# Nanobody replacements at the interface with RelE

The target was the bacterial addiction module toxin RelE.

Target sequence: MEFIETPTFTRLILELLTDDEYRELQNLLIEDPERGEIIKGGGGIRKVRYALPGRGKSGGIRVIYYLVAKESQILMLLAYPKSRKDNLTDRETAILRSIVKEL

Starting nanobody, numbered sequentially along the chain: EVQLQESGGGLVQAGGSLRLSCAASGSLSGVSSFGWYRQAPGKQREVVAVIRIDGIARYVDSVKGRFTISRDNAKNTVYLQMNSLKPEDTAVYYCNVLYSGSLFDEEWGKGTLVTVSS

Folding the sequences together gives this model.
């Protein structure tokens, strides 16, 4: 399984997770690539929740990704803390859809 | 909107040091973090370091212990102190801001070239 990161994702994940925490998230997606919920209107993008042990109730993050099952690839699109945002806006969803359509 | 201008790039020998500056002009309203990125010839642009508006700094593994990102709020300037430079650090370095209102709302500087000779 290959992980391909957008520049935006790399920056955001660097702000949010340690390298060990990110490795754990990657292992969860390797175990079950379809773990995340399909986001309506996103053209197949998924949202997965990742809880951060020891960081309290606002320590969880959301990760937006796209599974390219035919190529055994996961495109890592966005990450954000639970406390910042509940759901993507329609504009954000449309941007992500356009990115994955270029695949 | 924020406008960003990098400076401080140049030619330096391996093992040397260089300090990059990123001057931000305009309103910082809504800025959540600053970042330094780099793009080596023939490679994709990659993040190097980020500093949140609250002062928390994070680094990619390849630069940990060698690079320090810092911010002077009075001057609206972000710095990247680069020590123990290696030839693989050769790249155009870009400053960037990310806004808190949208996860895709960001501004870029024009870049400054760093060349590390062996």
């Amino acid at each position: 399984m290959e992980f391909i990161e957008t520049p935006t994702f790399t920056r955001l994940i660097l702000e949010l997770l340690t390298d060990d925490e990110y490795r754990e998230l990657q292992n969860l997606l390797i175990e079950d690539p379809e773990r995340g919920e399909i986001i309506k209107g996103g053209g197949g993008i998924r949202k997965v929740r990742y809880a951060l042990p020891g960081r309290g109730k606002s320590g969880g993050i959301r990760v937006i990704y796209y599974l390219v099952a035919k190529e055994s690839q996961i495109l890592m699109l966005l990450a954000y803390p639970k406390s910042r945002k509940d759901n993507l806006t329609d504009r954000e969803t449309a941007i992500l859809r356009s990115i994955v359509k270029e695949l | 909107e924020v406008q960003l201008q990098e400076s401080g790039g140049g030619l330096v020998q391996a093992g040397g040091s260089l300090r990059l500056s990123c001057a931000a002009s305009g309103s910082l309203s809504g800025v959540s973090s600053f970042g330094w990125y780099r793009q080596a010839p023939g490679k994709q642009r990659e993040v190097v370091a980020v500093i949140r508006i609250d002062g928390i700094a994070r680094y990619v593994d390849s630069v940990k212990g060698r690079f320090t990102i810092s911010r002077d709020n009075a001057k609206n300037t972000v710095y990247l102190q680069m020590n123990s430079l290696k030839p693989e650090d050769t790249a155009v370095y870009y400053c960037n801001v990310l806004y808190s209102g949208s996860l895709f709302d960001e501004e870029w500087g024009k870049g400054t070239l760093v060349t590390v000779s062996s």

All structures and effects described here were computed, and none rests on a binding experiment.

## CDR1 and CDR3

With F34I in CDR1, the nanobody was expected to be a weaker binder than its parent, the starting sequence. The replacement exchanged an aromatic ring for a smaller, branched side chain. Neither molecule could be placed reliably on the target, so no contact explained the difference.

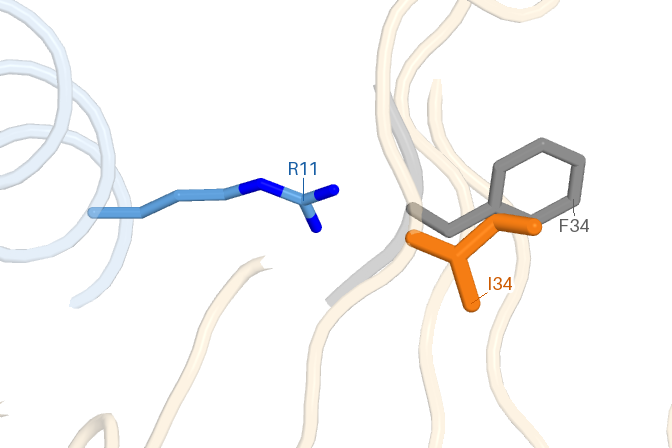
F34I near target R11, with the old side chain in gray, the new one in orange and target residues in blue. Throughout, dashed lines are the polar contacts of just the one model drawn; only those that persist from model to model count as bonds in the text.

L98V+S102F in CDR3 was also predicted to bind more weakly. It shortened one hydrophobic side chain and put a ring in place of a small hydroxyl group. The binding mode remained uncertain, and the two effects could not be separated.

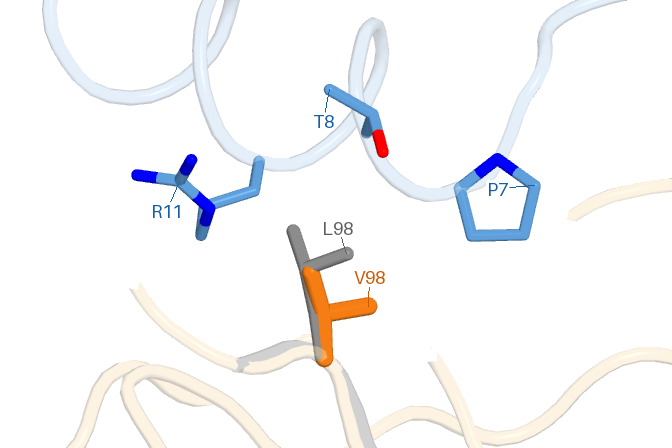
L98V near target P7, T8 and R11, with the old binder laid onto the new pose.

Weaker binding was likewise expected of F104H+E106D. These replacements made one CDR3 ring more polar and shortened a nearby acid, but there was no dependable model from which to read their contacts.

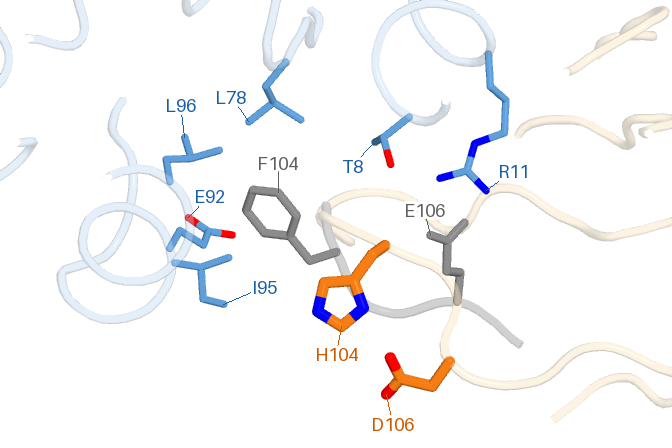
F104H+E106D with target T8, R11, L78, E92, I95 and L96.

L98P gave a design expected to be a weaker binder. Proline restricts the backbone and removes an amide hydrogen, which may have suited this part of CDR3 poorly, although the docking was again unresolved.

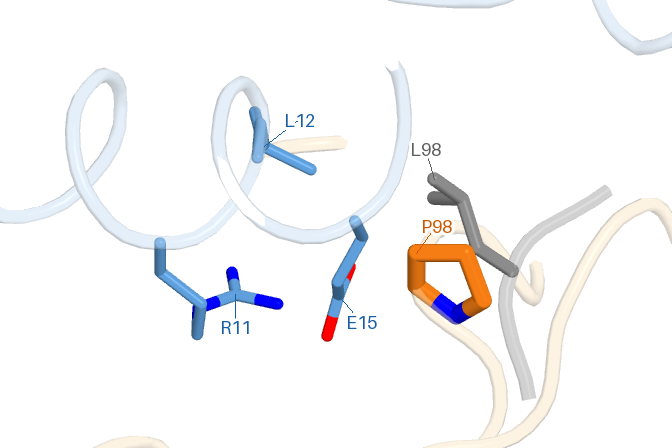
L98P near target R11, L12 and E15, with the old binder laid onto the new pose.

G35L, at the end of CDR1, lowered the predicted affinity. It added bulk where there had been no side chain, and the orientation on the target was still undefined. The starting sequence remained the parent.

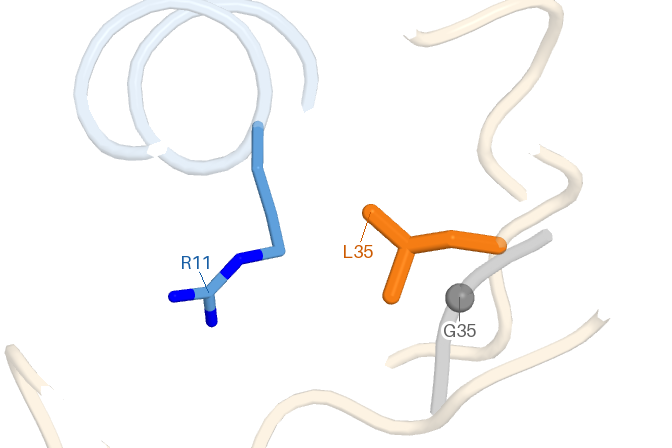
G35L beside target R11.

N96S+L103P in CDR3 was expected to be a stronger binder and became the parent. A credible complex now emerged, in which binder S96 hydrogen-bonded to target R11 and binder P103 rested against target L78 and E92. The short serine may have left room for the arginine while proline steadied the loop, but this design could not divide the credit.

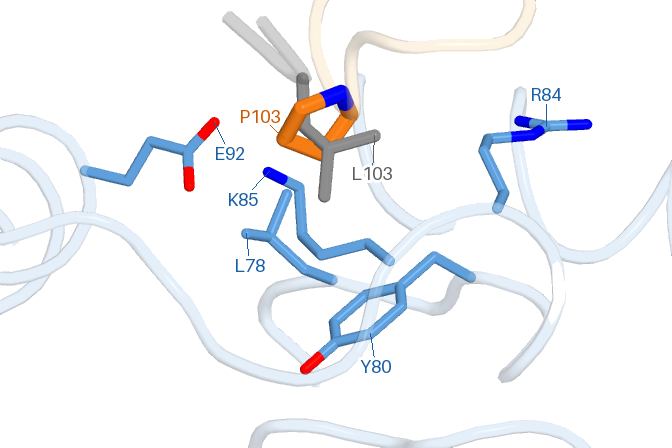
L103P with target L78, Y80, R84, K85 and E92.

## CDR2 and the neighboring loops

S32I+R58N was predicted to be a weaker binder than the new parent. In CDR1, S32 had hydrogen-bonded to target E15. In CDR2, R58 had hydrogen-bonded to the backbone of target L14 and L17, lain against L14 and T18, and formed a salt bridge with D19. Isoleucine has no hydroxyl and asparagine lacks arginine's reach and charge, so either could have explained why the complex became uncertain.

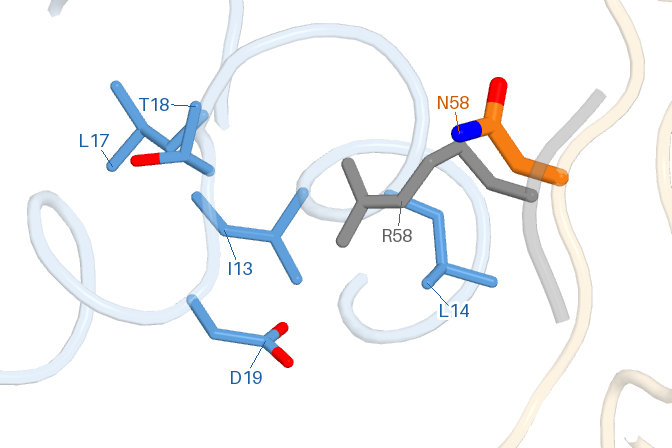
R58N with target I13, L14, L17, T18 and D19.

A much weaker binder was expected from S33R in CDR1. The serine had hydrogen-bonded to target R11 and E15, with a further bond from its backbone to R11. The variant had no reliable placement, probably because a long, positive side chain could not be accommodated beside the target's arginine.

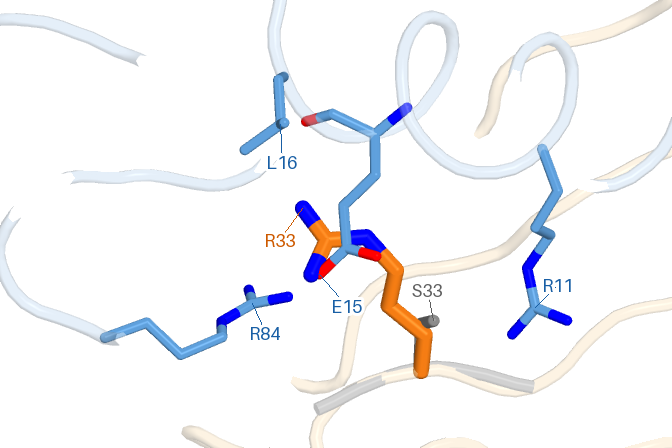
S33R with target R11, E15, L16 and R84, the variant laid onto the earlier design's pose.

F104L in CDR3 was expected to bind more strongly and was carried forward. Phenylalanine had packed against target L78, E92 and I95, and leucine kept these partners while adding L96. A branched aliphatic group apparently fitted this largely hydrophobic patch better than a ring. Elsewhere, binder V50 gained contact with target E15, and the backbone of binder G101 bonded to target K85. The predicted gain came even though binder R58 lost its salt bridge to target D19 and lay near the like-charged target R55.

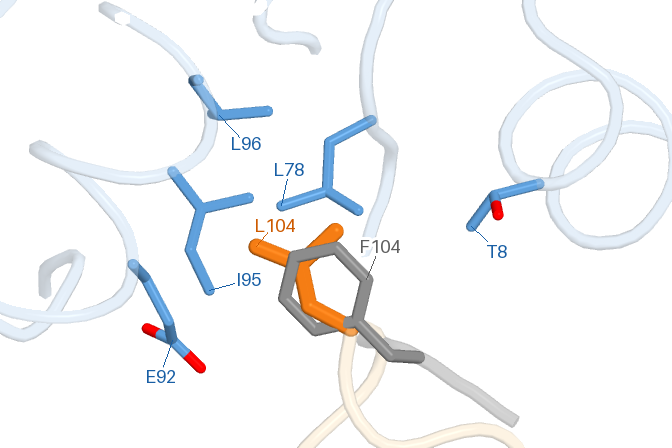
F104L with target T8, L78, E92, I95 and L96.

For V50H+S96T, the prediction was a far weaker binder. V50 in CDR2 had sat against target R11, L14 and E15, and S96 had hydrogen-bonded to R11. Both replacements added volume around that arginine, and no trustworthy complex remained. Crowding was a plausible cause, though neither replacement was examined alone.

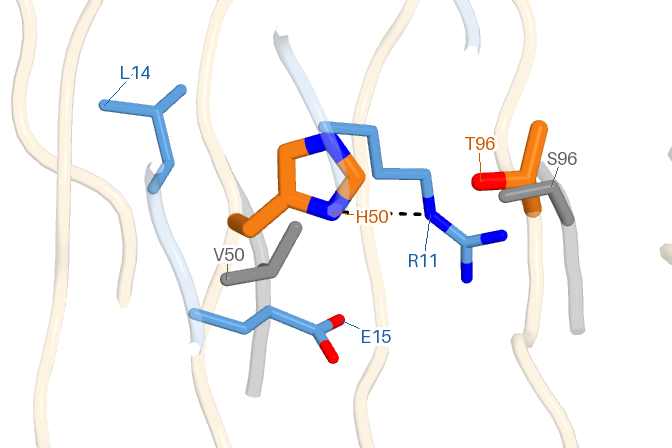
V50H+S96T with target R11, L14 and E15.

V97Q in CDR3 also reduced the expected affinity sharply. The valine had only grazed target R11, so lost contacts did not explain why the variant could not be docked with confidence. This position typically faces the nanobody core, where polar glutamine may have disturbed the base of the loop.

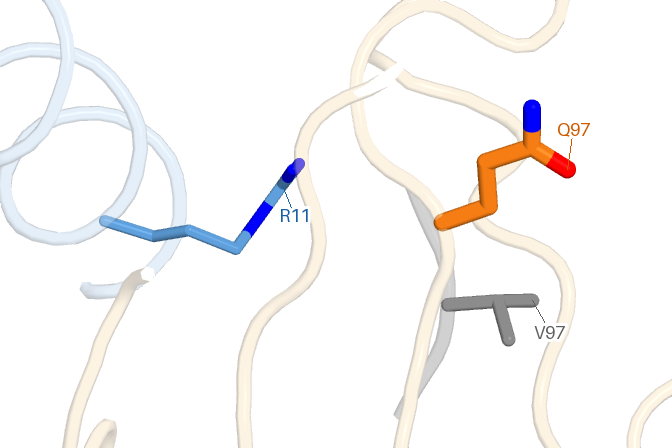
V97Q beside target R11.

## The middle of CDR3 and the CDR1 face

S100W in CDR3 was expected to be a much stronger binder and replaced the parent. Serine had touched only target R84, whereas tryptophan spread across L12, E15, L16, Y80, P81 and R84. The broad indole seemed to fill a space between the target's R11 helix and the segment around P81, evidently outweighing the loss of the backbone bond from binder S33 to target R11.

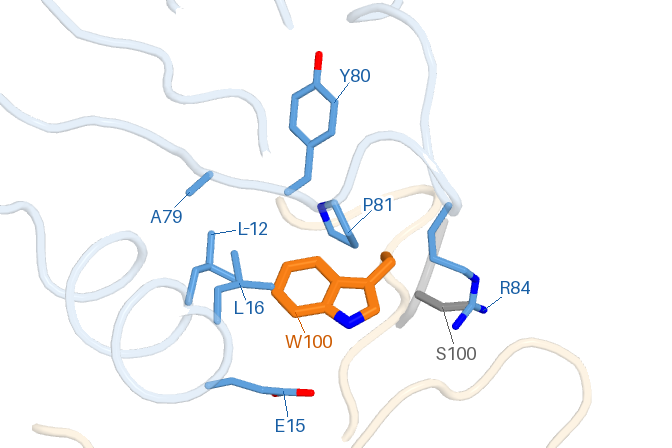
S100W with target L12, E15, L16, A79, Y80, P81 and R84.

Y59T+G101D raised the predicted affinity further, and both replacements were kept. Binder position 59 in CDR2 made only marginal contact with target L14 before and after, and position 101 retained its backbone bond to target K85. Elsewhere, the S33 backbone and S96 of the binder gained hydrogen bonds to target R11, and binder R58 was no longer close to target R55. Binder W100 gained a hydrogen bond to target E15 while losing contact with L12 and Y80. An acid may have suited the positive surroundings of target R84 and K85, but no salt bridge appeared and the credit could not be assigned.

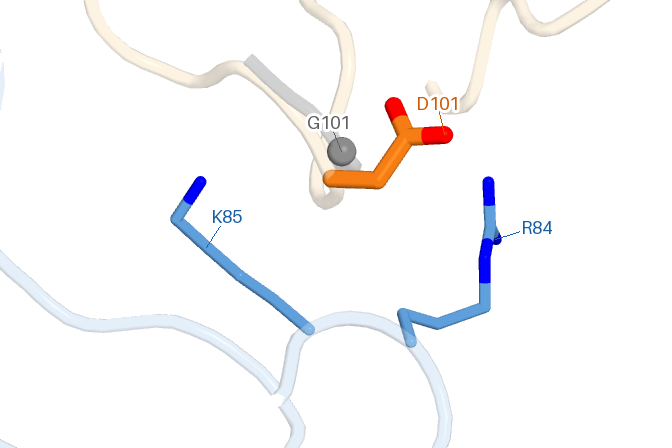
G101D with target R84 and K85.

The CDR1 pair S32T+F34W was expected to be a weaker binder. In this parent S32 hydrogen-bonded to target R84, which threonine merely brushed, and both rings at position 34 had little contact with target R11. Binder E106 gained packing against R11, but the S33 backbone lost its bond to it. The larger residues may have shifted CDR1.

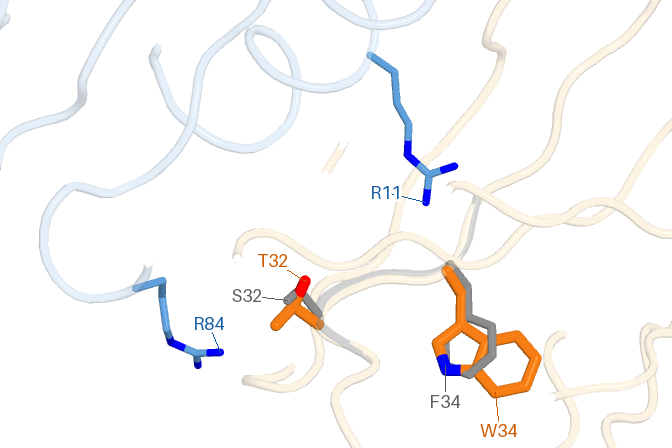
S32T+F34W with target R11 and R84.

Restoring the original leucine through P103L gave a design predicted to bind far more weakly. Proline had packed against target L12, L78 and K85. Leucine exchanged L12 for Y80 and added a backbone bond to target E92, but the bonds from binder W100 to target E15 and from binder D101 to target K85 disappeared. This single replacement suggested that proline mattered in its own right, probably by holding its CDR3 neighbors in place.

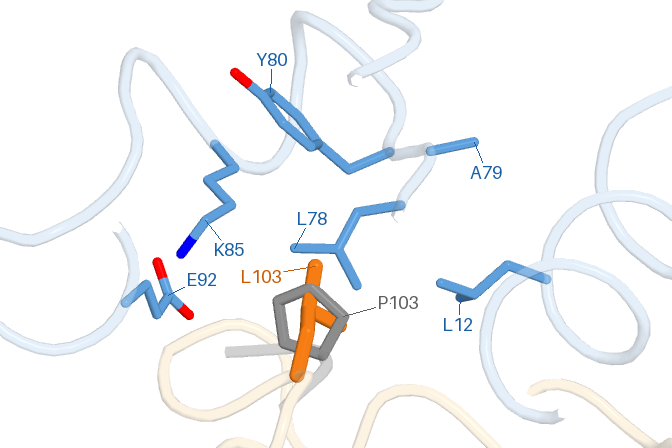
P103L with target L12, L78, A79, Y80, K85 and E92.

G35L, now made in the current parent, was expected to be a much weaker binder. Like glycine, leucine scarcely contacted target R11, yet binder S33 lost both its bonds to that arginine and binder V50 no longer packed against it. New contacts, from binder Y37 to target R11 and from binder S33 and R58 to target E15, did not compensate. Glycine probably left space that the arginine needed.

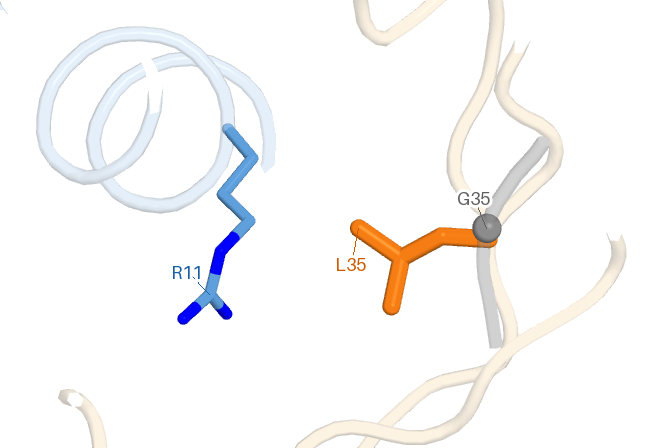
G35L in the later parent, beside target R11.

S33T added only a methyl group, yet a far weaker binder was predicted. Threonine kept the backbone bond to target R11 and the bond to E15, against which it also packed, but lost the side-chain bond to R11. Binder R52 and W100 lost their hydrogen bonds to target E15, and binder V47 left target L14, although W100 regained target L12 and Y80. Together with S33R, this suggested a site with little room for anything larger than serine.

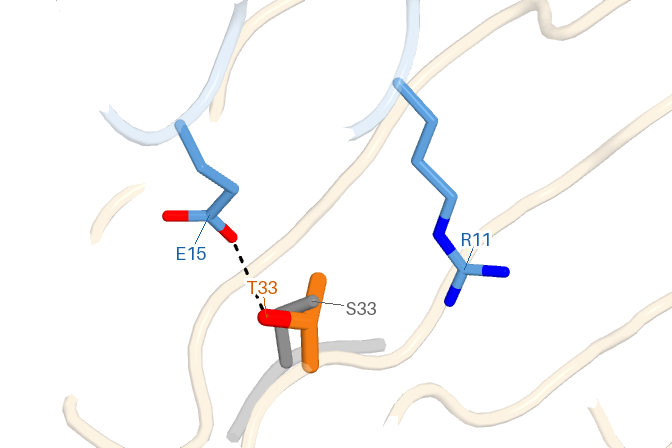
S33T with target R11 and E15.

D101L+E106M in CDR3 was expected to bind much more weakly, leaving the parent unchanged. L101 preserved the backbone bond to target K85, but M106 could only pack against target R11, where glutamate had formed a salt bridge. Binder S96 and the S33 backbone also lost their bonds to R11, and binder R52 lost its bond to the target E15 backbone, while W100 again reached target L12 and Y80. Removing two acids beside basic target residues was a likely cause, though their shares were unknown.

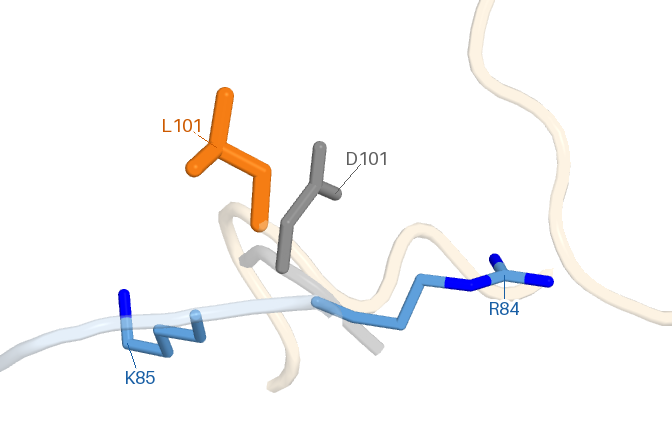
D101L with target R84 and K85.

## The complex as a whole

The best design carried Y59T+N96S+S100W+G101D+L103P+F104L. It had a confidently modelled interface and was expected to be a much stronger binder than the starting nanobody.

Final sequence: EVQLQESGGGLVQAGGSLRLSCAASGSLSGVSSFGWYRQAPGKQREVVAVIRIDGIARTVDSVKGRFTISRDNAKNTVYLQMNSLKPEDTAVYYCSVLYWDSPLDEEWGKGTLVTVSS

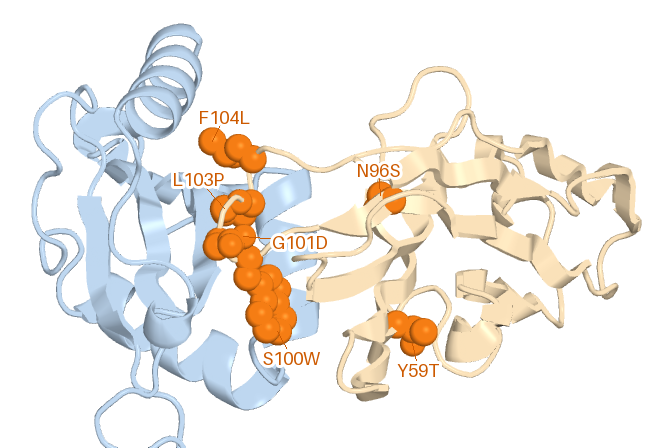
The final complex, with the target in pale blue, the binder in pale orange and side chains that differ from the start as orange spheres.

The predictions favored a close, polar enclosure for target R11. Binder S33 and S96 supplied hydrogen bonds, E106 supplied a counter-charge, Y37, V47, V50 and L98 packed around it, and G35 apparently left room. Further along the target, binder R52 bonded to the backbone of E15, and binder R58 to that of L14 and L17.

In CDR3, the models favored a large aromatic at position 100, against target E15, L16, P81 and R84, a rigid proline at 103, and leucine at 104, against target L78, I95 and L96. Polar contacts completed the site: binder S32 with target R84, the binder D101 backbone with target K85, and a salt bridge from binder D105 to target R91.

The clearest replacements to avoid, on these predictions, were added bulk at binder positions 33 and 35, polar glutamine at 97 and loss of the proline at 103. Paired designs argued more tentatively against enlarging positions 32, 34, 50 and 96, shortening R58, or exchanging the acids at 101 and 106 for hydrophobic side chains.